Shaping a minibinder against a GIY-YIG domain-containing protein

The target is a GIY-YIG domain-containing protein, or possibly one domain of it: MPTKRPGRYWAYLLQCADGTYYAGSTNDVAGRIRLHNAGRGAKYVRGRAPASLVYMKRYHSCSTAMAAEWRLKRLTRREKMRLALAYKRVKHGAPLHY

The starting design is a 70-residue minibinder: DKQISREAVRQFEQDQIIFESLIRGFIEEVRRAIENGTLDYEEVKADYRDLIQIMLDELEEDLKDIEEEQ

Predicted structure:
């Protein structure tokens, strides 16, 4: 019987071309973004391409990633913007590299 | 198990940075509202409350991930 491995799931936030935000969850962030931008993803994003990734977090299960997606969807547009800006600081300005 | 543990710690550290940045931003927005006499800080509080609670929930999830790897 094969040993169960931890899952690789993500909840994420995209900023669309019109400045609005889209929250989702997936097991393949890069592939999902490609589908969105190729017009094969969510209906909301297809009308607002291109979209860029502005936040993501990994989870071990689909259910926890989906719960996180729901939390992201509850945020106002301004709260999503604030989260994206804070995440940008993690990527670009984290002082922990030393 | 040790690779999973290091990943969970990294996620906690990232969420900590996000949380600190949001708290600092909240305080700056409230301070600015007071200085400008707009007194609209109740709206600022409402805008941040759900986000701050969500980040607390994420930190708790990160701790569960770390504990489960023990």
């Amino acid at each position: 019987m094969p040993t169960k491995r931890p899952g690789r799931y993500w909840a994420y936030l995209l900023q669309c071309a019109d400045g609005t935000y889209y929250a989702g969850s997936t097991n393949d962030v890069a592939g999902r973004i490609r589908l969105h931008n190729a017009g094969r993803g969510a209906k909301y994003v297809r009308g607002r391409a291109p979209a860029s990734l502005v936040y993501m977090k990994r989870y071990h299960s689909c259910s926890t990633a989906m719960a996180a997606e729901w939390r992201l969807k509850r945020l106002t547009r301004r709260e999503k913007m604030r989260l994206a800006l804070a995440y940008k600081r993690v990527k670009h300005g984290a002082p922990l590299h030393y | 198990d040790k690779q999973i543990s290091r990943e969970a710690v990294r996620q906690f550290e990232q969420d900590q940075i996000i949380f600190e940045s949001l708290i600092r931003g909240f305080i700056e927005e409230v301070r600015r509202a007071i200085e400008n006499g707009t007194l609209d800080y109740e709206e600022v509080k409402a805008d941040y409350r759900d986000l701050i609670q969500i980040m607390l929930d994420e930190l708790e999830e990160d701790l569960k991930d770390i504990e489960e790897e023990q």

It rests two helices against the target. On the first, Ile17, Ile18 and Leu22 cover a target patch that includes Ala86 and Val90. On the second, Leu51 and Ile54 lie against target Leu75. Acidic binder residues pair with the target's Lys57, Arg71, Arg78 and Arg82.

Every structure and binding outcome here is computed rather than measured. Each step makes substitutions in the working design, the best one so far, and is compared with it.

Problem: How is G25I expected to bind relative to the starting design?

Solution: Binding is likely improved. Binder Gly25, on the first helix, has no lasting contact, whereas isoleucine reaches target Leu85 and Ala86. Covering this nonpolar surface, perhaps with a steadier helix, apparently outweighs the loss of binder Leu51's contact with target Leu83. G25I is kept.

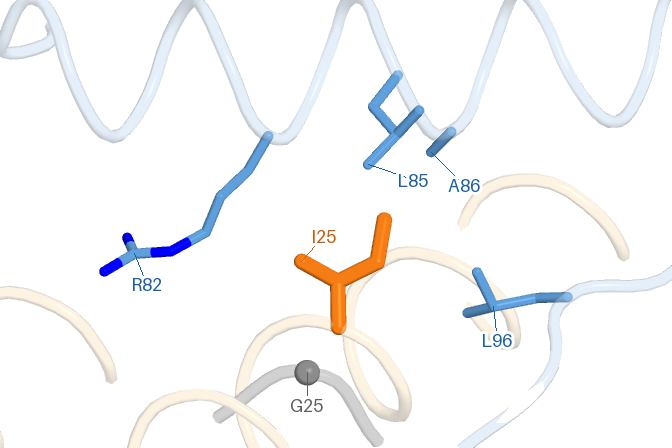
G25I near target Arg82, Leu85 and Ala86, with the old residue gray, the new one orange and the target's residues blue. Dashes in these pictures mark polar contacts in a single prediction; the discussion ignores those that don't recur across predictions.

Problem: Do E7Y and Q11V disrupt association with the target?

Solution: Yes, the prediction is far worse, and neither is kept. On the first helix, Glu7 forms a salt bridge with target Arg58, while Gln11 hydrogen-bonds to that arginine's backbone and touches target Lys57. The variant cannot be placed reliably, so its contacts are unknown. Tyrosine lacks the charge and valine the hydrogen-bonding group, and either loss could matter.

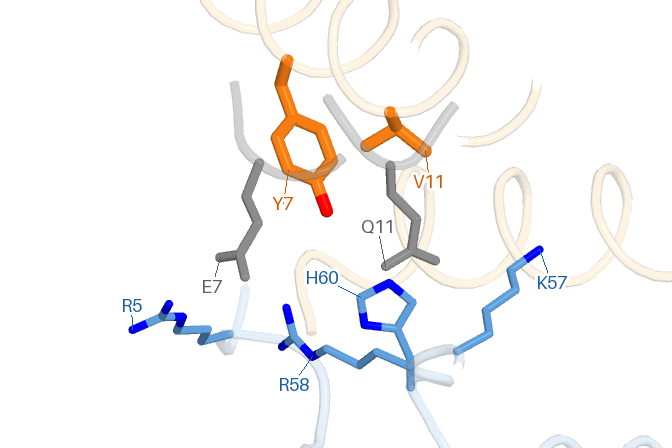
Q11V and E7Y, overlaid on the earlier pose, near target Lys57, Arg58 and His60.

Problem: How would Q14R and S21D change engagement with the target?

Solution: They weaken modelled engagement and are dropped. Binder position 14 touches target Val90 either way. Binder Ser21 rests on target Ala86, while aspartate instead pairs with target Arg89. Meanwhile, binder Ile25 loses target Leu85 and Ala86, suggesting that the new salt bridge comes at the expense of useful nonpolar packing.

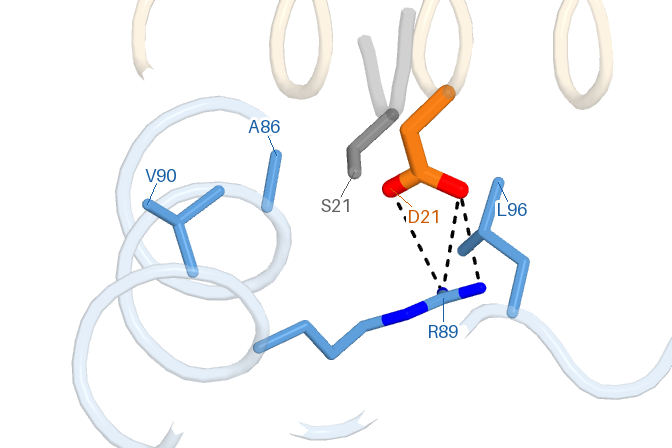
S21D beside target Ala86, Arg89 and Val90.

Problem: Are R24F and D47K predicted to strengthen or weaken binding?

Solution: They are predicted to weaken it greatly, so the working design stands. Binder position 24 has no stable contact before or after. Asp47, on the second helix, bridges target Arg78 and Arg82 despite lying near target Glu79. Lysine holds none of these contacts, and the binder shifts, shedding some first-helix packing. Repulsion from the arginines is a plausible cause.

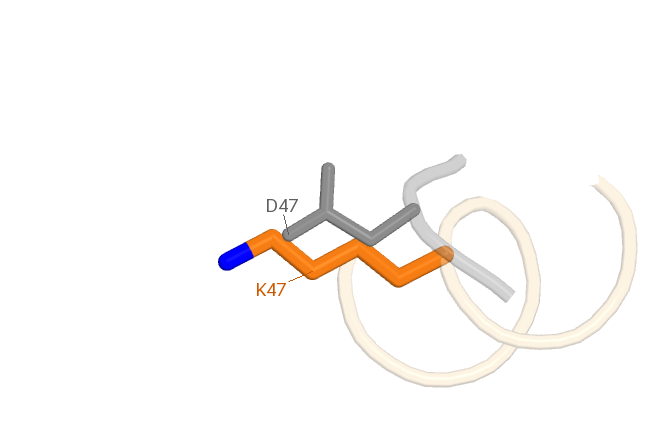
D47K, with the old binder overlaid on the new pose.

Problem: Is binding preserved with I18Q and E29I?

Solution: No, predicted binding falls sharply, and both are discarded. Binder Ile18 lies against target Tyr87 and Val90, and binder Glu29 pairs with target Arg78 and Arg82. No dependable pose emerges for the variant. It offers a polar group to a nonpolar patch and a nonpolar group to a charged one, and either mismatch may be responsible.

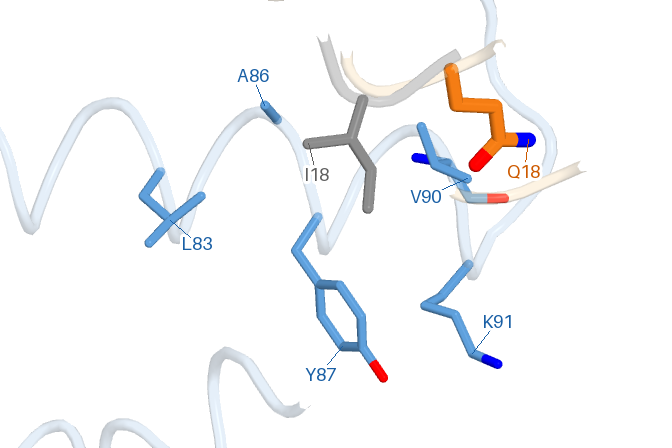
I18Q, overlaid on the earlier pose, near target Ala86, Tyr87 and Val90.

Problem: What is the expected effect of L51W?

Solution: It is expected to diminish binding severely and is rejected. Leu51, on the second helix, only grazes target Arg82, yet with tryptophan the binder's placement becomes uncertain. That faint contact does not explain the result, though the large ring may simply not fit.

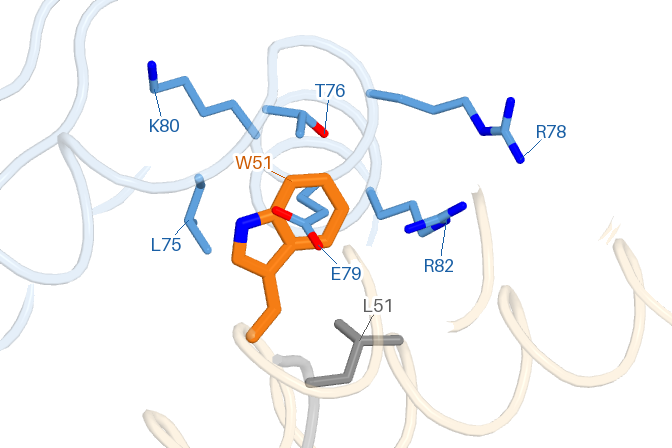
L51W, overlaid on the earlier pose, near target Leu75, Glu79 and Arg82.

Problem: How should D57A with E68L compare with the working design?

Solution: Predicted binding improves, and both are carried forward. On the second helix, Asp57 touches target Arg71 and forms a salt bridge with it, while alanine keeps only the packing. Binder position 68 has no steady partner in either form, and binder Ile18 loses target Tyr87. The contacts do not explain the gain, although alanine generally suits a helix better than aspartate.

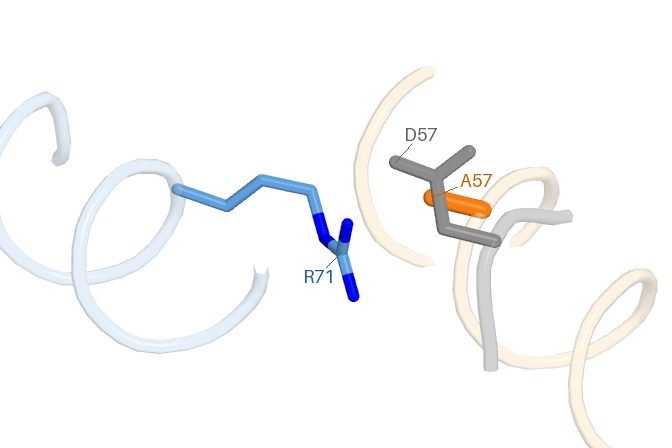
D57A beside target Arg71.

Problem: Do Q11D and I25E disrupt association?

Solution: Yes, modelled association is weaker, so neither stays. Binder Gln11's contact with target Lys57 and its bond to the Arg58 backbone give way to a salt bridge with Arg58. Binder Ile25 nestles among target Arg82, Leu85, Ala86 and Arg89, whereas glutamate finds no lasting partner. This spot seems to favor a nonpolar side chain despite the flanking arginines, though either substitution could cause the decline.

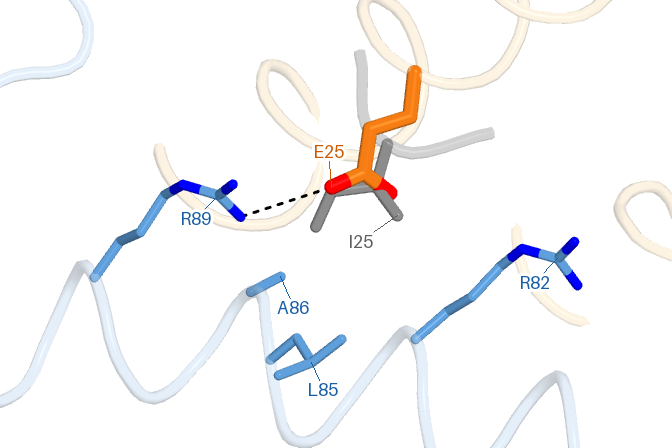
I25E near target Arg82, Leu85, Ala86 and Arg89.

Problem: How would D15T and L22W change engagement?

Solution: They strengthen predicted engagement and join the working design. Binder position 15 trades a salt bridge with target Lys57 for a hydrogen bond. Binder Leu22 touches target Arg82, Leu83 and Ala86, and tryptophan keeps the first two while exchanging Ala86 for Leu75. Binder Ile18 also regains target Tyr87. The broad ring plausibly spans this surface better, but its effect is not isolated.

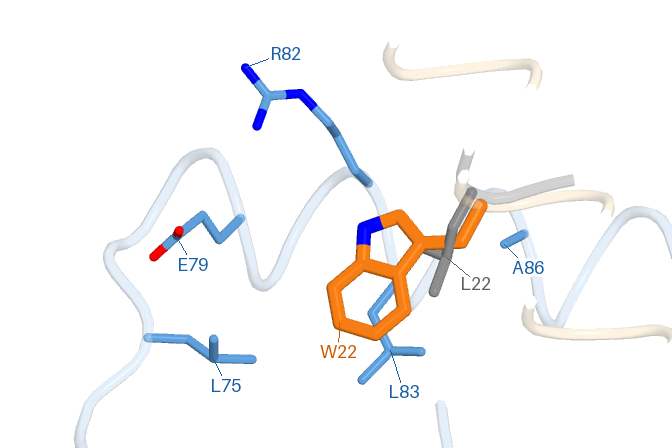
L22W among target Leu75, Glu79, Arg82, Leu83 and Ala86.

Problem: Are Q11N and I54F predicted to strengthen or weaken binding?

Solution: They are predicted to strengthen it, and both are kept. Binder Asn11 no longer touches target Lys57 but preserves the bond to the Arg58 backbone. On the second helix, Phe54 retains isoleucine's contacts with target Arg71 and Leu75 and adds Leu72. Binder Trp22 also gains a hydrogen bond to target Glu79. Fuller coverage around target Leu75 may explain the pair's advantage.

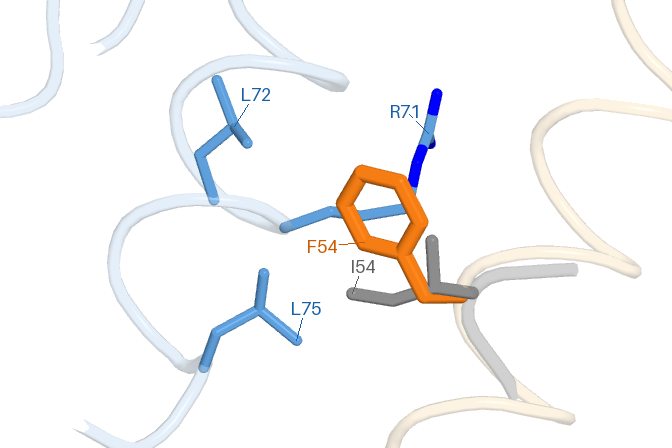
I54F beside target Arg71, Leu72 and Leu75.

Problem: Is binding preserved with E29R and E58V?

Solution: No, computed binding is greatly reduced, and the pair is dropped. Binder Glu29 pairs with target Arg82, while binder Glu58 bridges target Lys57 and Arg71 and hydrogen-bonds to Tyr59. The variant adopts a different pose, with its Arg29 close to the like-charged target Arg74 and its Val58 merely resting on target Tyr59. Removing acids that face such a basic surface probably costs the binder its anchoring.

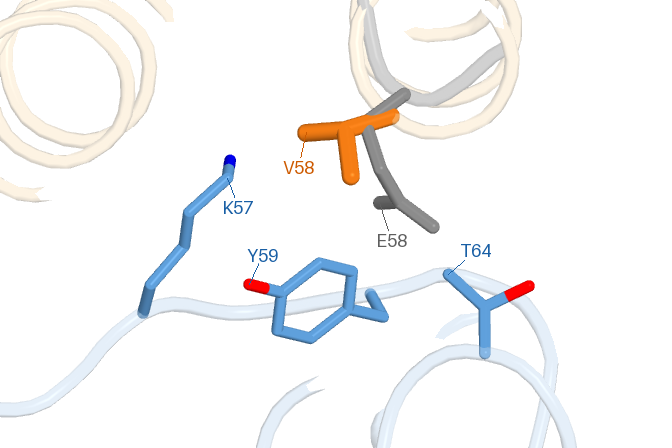
E58V near target Lys57, Tyr59 and Thr64, with the old binder overlaid on the new pose.

Problem: In brief, what should E43L do to binding?

Solution: It is expected to have little effect and is not adopted. Glu43, on the second helix, lies against target Arg78 and forms a salt bridge with it. Leucine keeps the contact without the charge, suggesting that this bridge is dispensable.

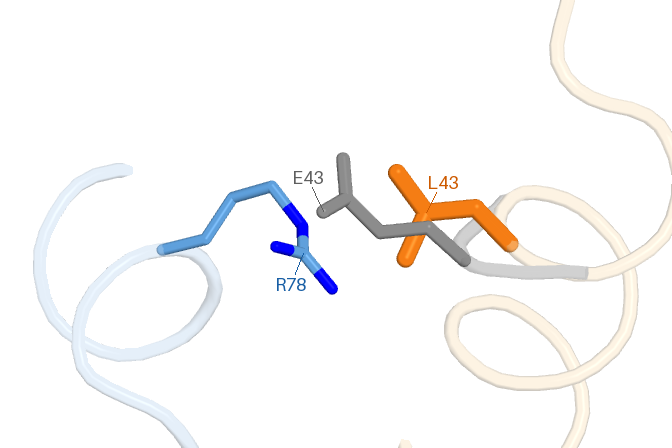
E43L beside target Arg78.

Problem: How is R24Q expected to bind relative to the working design?

Solution: Predicted binding is comparable, so the binder keeps Arg24. That arginine has no regular partner, while glutamine reaches target His97. Elsewhere, binder Trp22 loses target Glu79, and binder Thr15 its hydrogen bond to target Lys57. The gains and losses may be minor or may cancel.

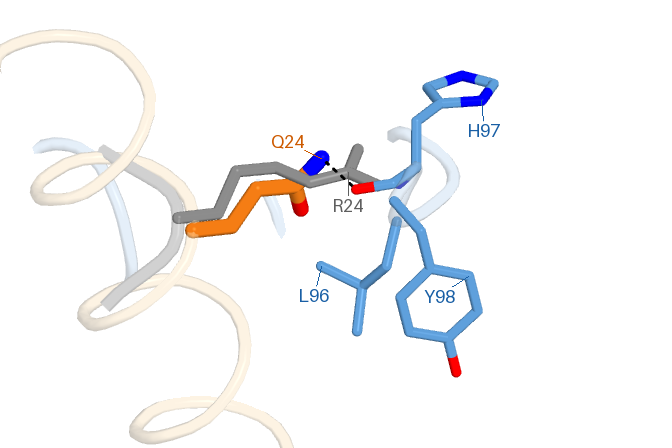
R24Q near target Leu96, His97 and Tyr98.

Problem: Do E20I and I25F disrupt association?

Solution: Yes, predicted association suffers badly, and neither is retained. Binder position 20 goes from no stable contact to brushing target Leu96. Binder Phe25 keeps isoleucine's contacts with target Leu85, Ala86 and Arg89 but loses Arg82. Binder Trp22 and Glu28 also lose their links to target Glu79 and Arg89, respectively. The ring may be bulky enough to unsettle its neighbors, though E20I could contribute.

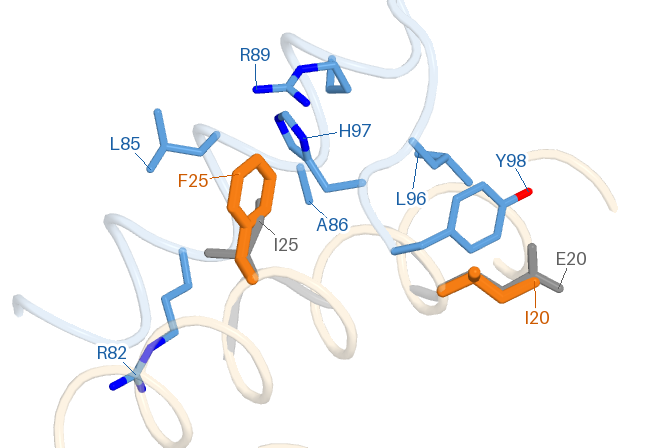
I25F and E20I near target Arg82, Leu85, Ala86, Arg89 and Leu96.

Problem: How would Q14Y and E58D change engagement?

Solution: They leave modelled engagement about the same and are set aside. Binder Gln14 scarcely reaches target Lys91, while tyrosine rests on target Val90. Binder Asp58, though shorter than glutamate, maintains the salt bridges to target Lys57 and Arg71 and the hydrogen bond to Tyr59. The acidic group appears to matter more here than side-chain length.

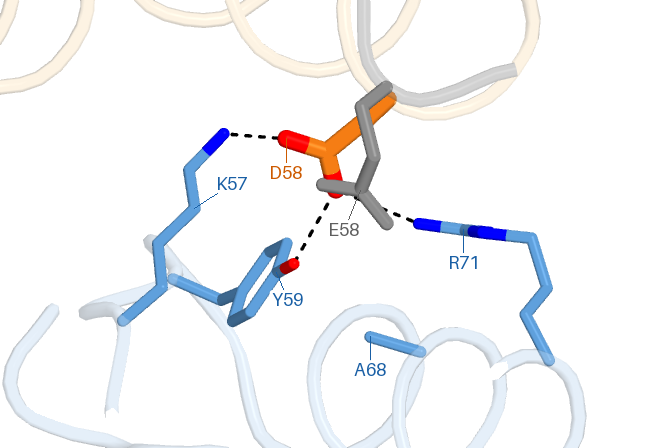
E58D among target Lys57, Tyr59, Ala68 and Arg71.

Problem: Are E61S and D65F predicted to strengthen or weaken binding?

Solution: Neither; predicted binding stays about the same, and the working design is unchanged. Late in the second helix, position 61 only skims target Thr64 as either residue. Binder Phe65 still touches target His60 but lacks aspartate's hydrogen bond to it. This edge of the interface seems tolerant.

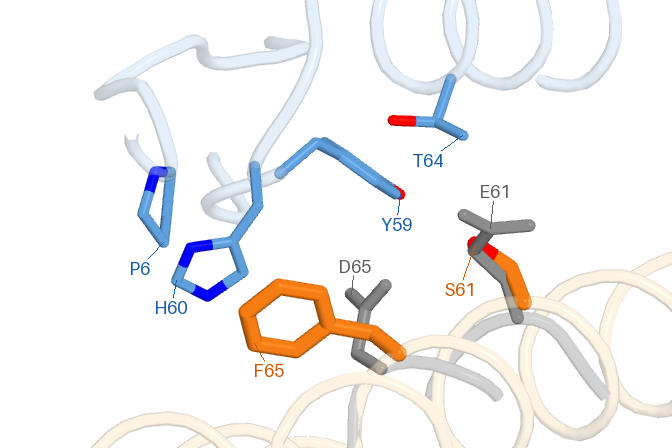
D65F and E61S near target Pro6, Tyr59, His60 and Thr64.

The best design carries Q11N, D15T, L22W, G25I, I54F, D57A and E68L: DKQISREAVRNFEQTQIIFESWIRIFIEEVRRAIENGTLDYEEVKADYRDLIQFMLAELEEDLKDIELEQ

It is predicted to bind far better than the starting design, and its interface is modelled with confidence.

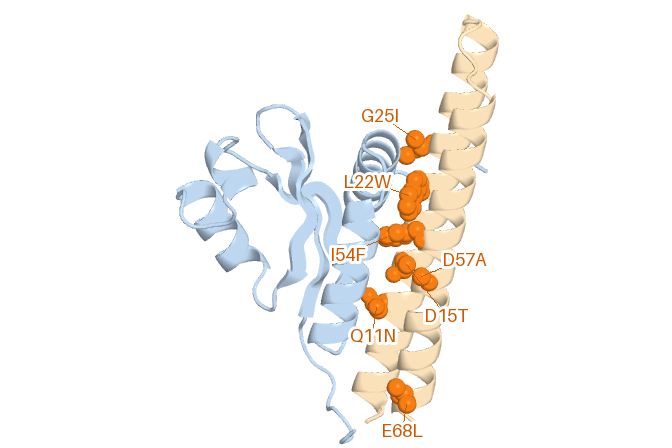
The final complex, with the target pale blue, the binder pale orange and the side chains that differ from the start as orange spheres.

The predictions favor a binder with a well-fitted nonpolar center. Its Ile18 covers target Ala86, Tyr87 and Val90, and its Ile25 covers target Leu85 and Ala86. G25I is the only improvement made by a lone substitution, and variants with glutamate or phenylalanine there fare worse, pointing to a medium-sized aliphatic side chain. Aromatic rings appear to suit binder positions 22 and 54, around target Leu75, although each arrives with another substitution.

Around that center, the predictions favor acids facing the target's basic residues: binder Glu29 and Asp47 toward the patch formed by Arg78 and Arg82, and glutamate or aspartate at binder position 58 toward Lys57, Tyr59 and Arg71. Target Arg58 seems best served by binder Glu7 and an amide at position 11 that bonds to its backbone. Binder positions 43, 61 and 65 tolerate the changes tried.

The things to avoid, judging mostly from paired substitutions, are removing or reversing those anchoring charges, placing polar or charged groups at binder positions 18 and 25, adding an acid at 21, and putting a large ring at 25 or 51.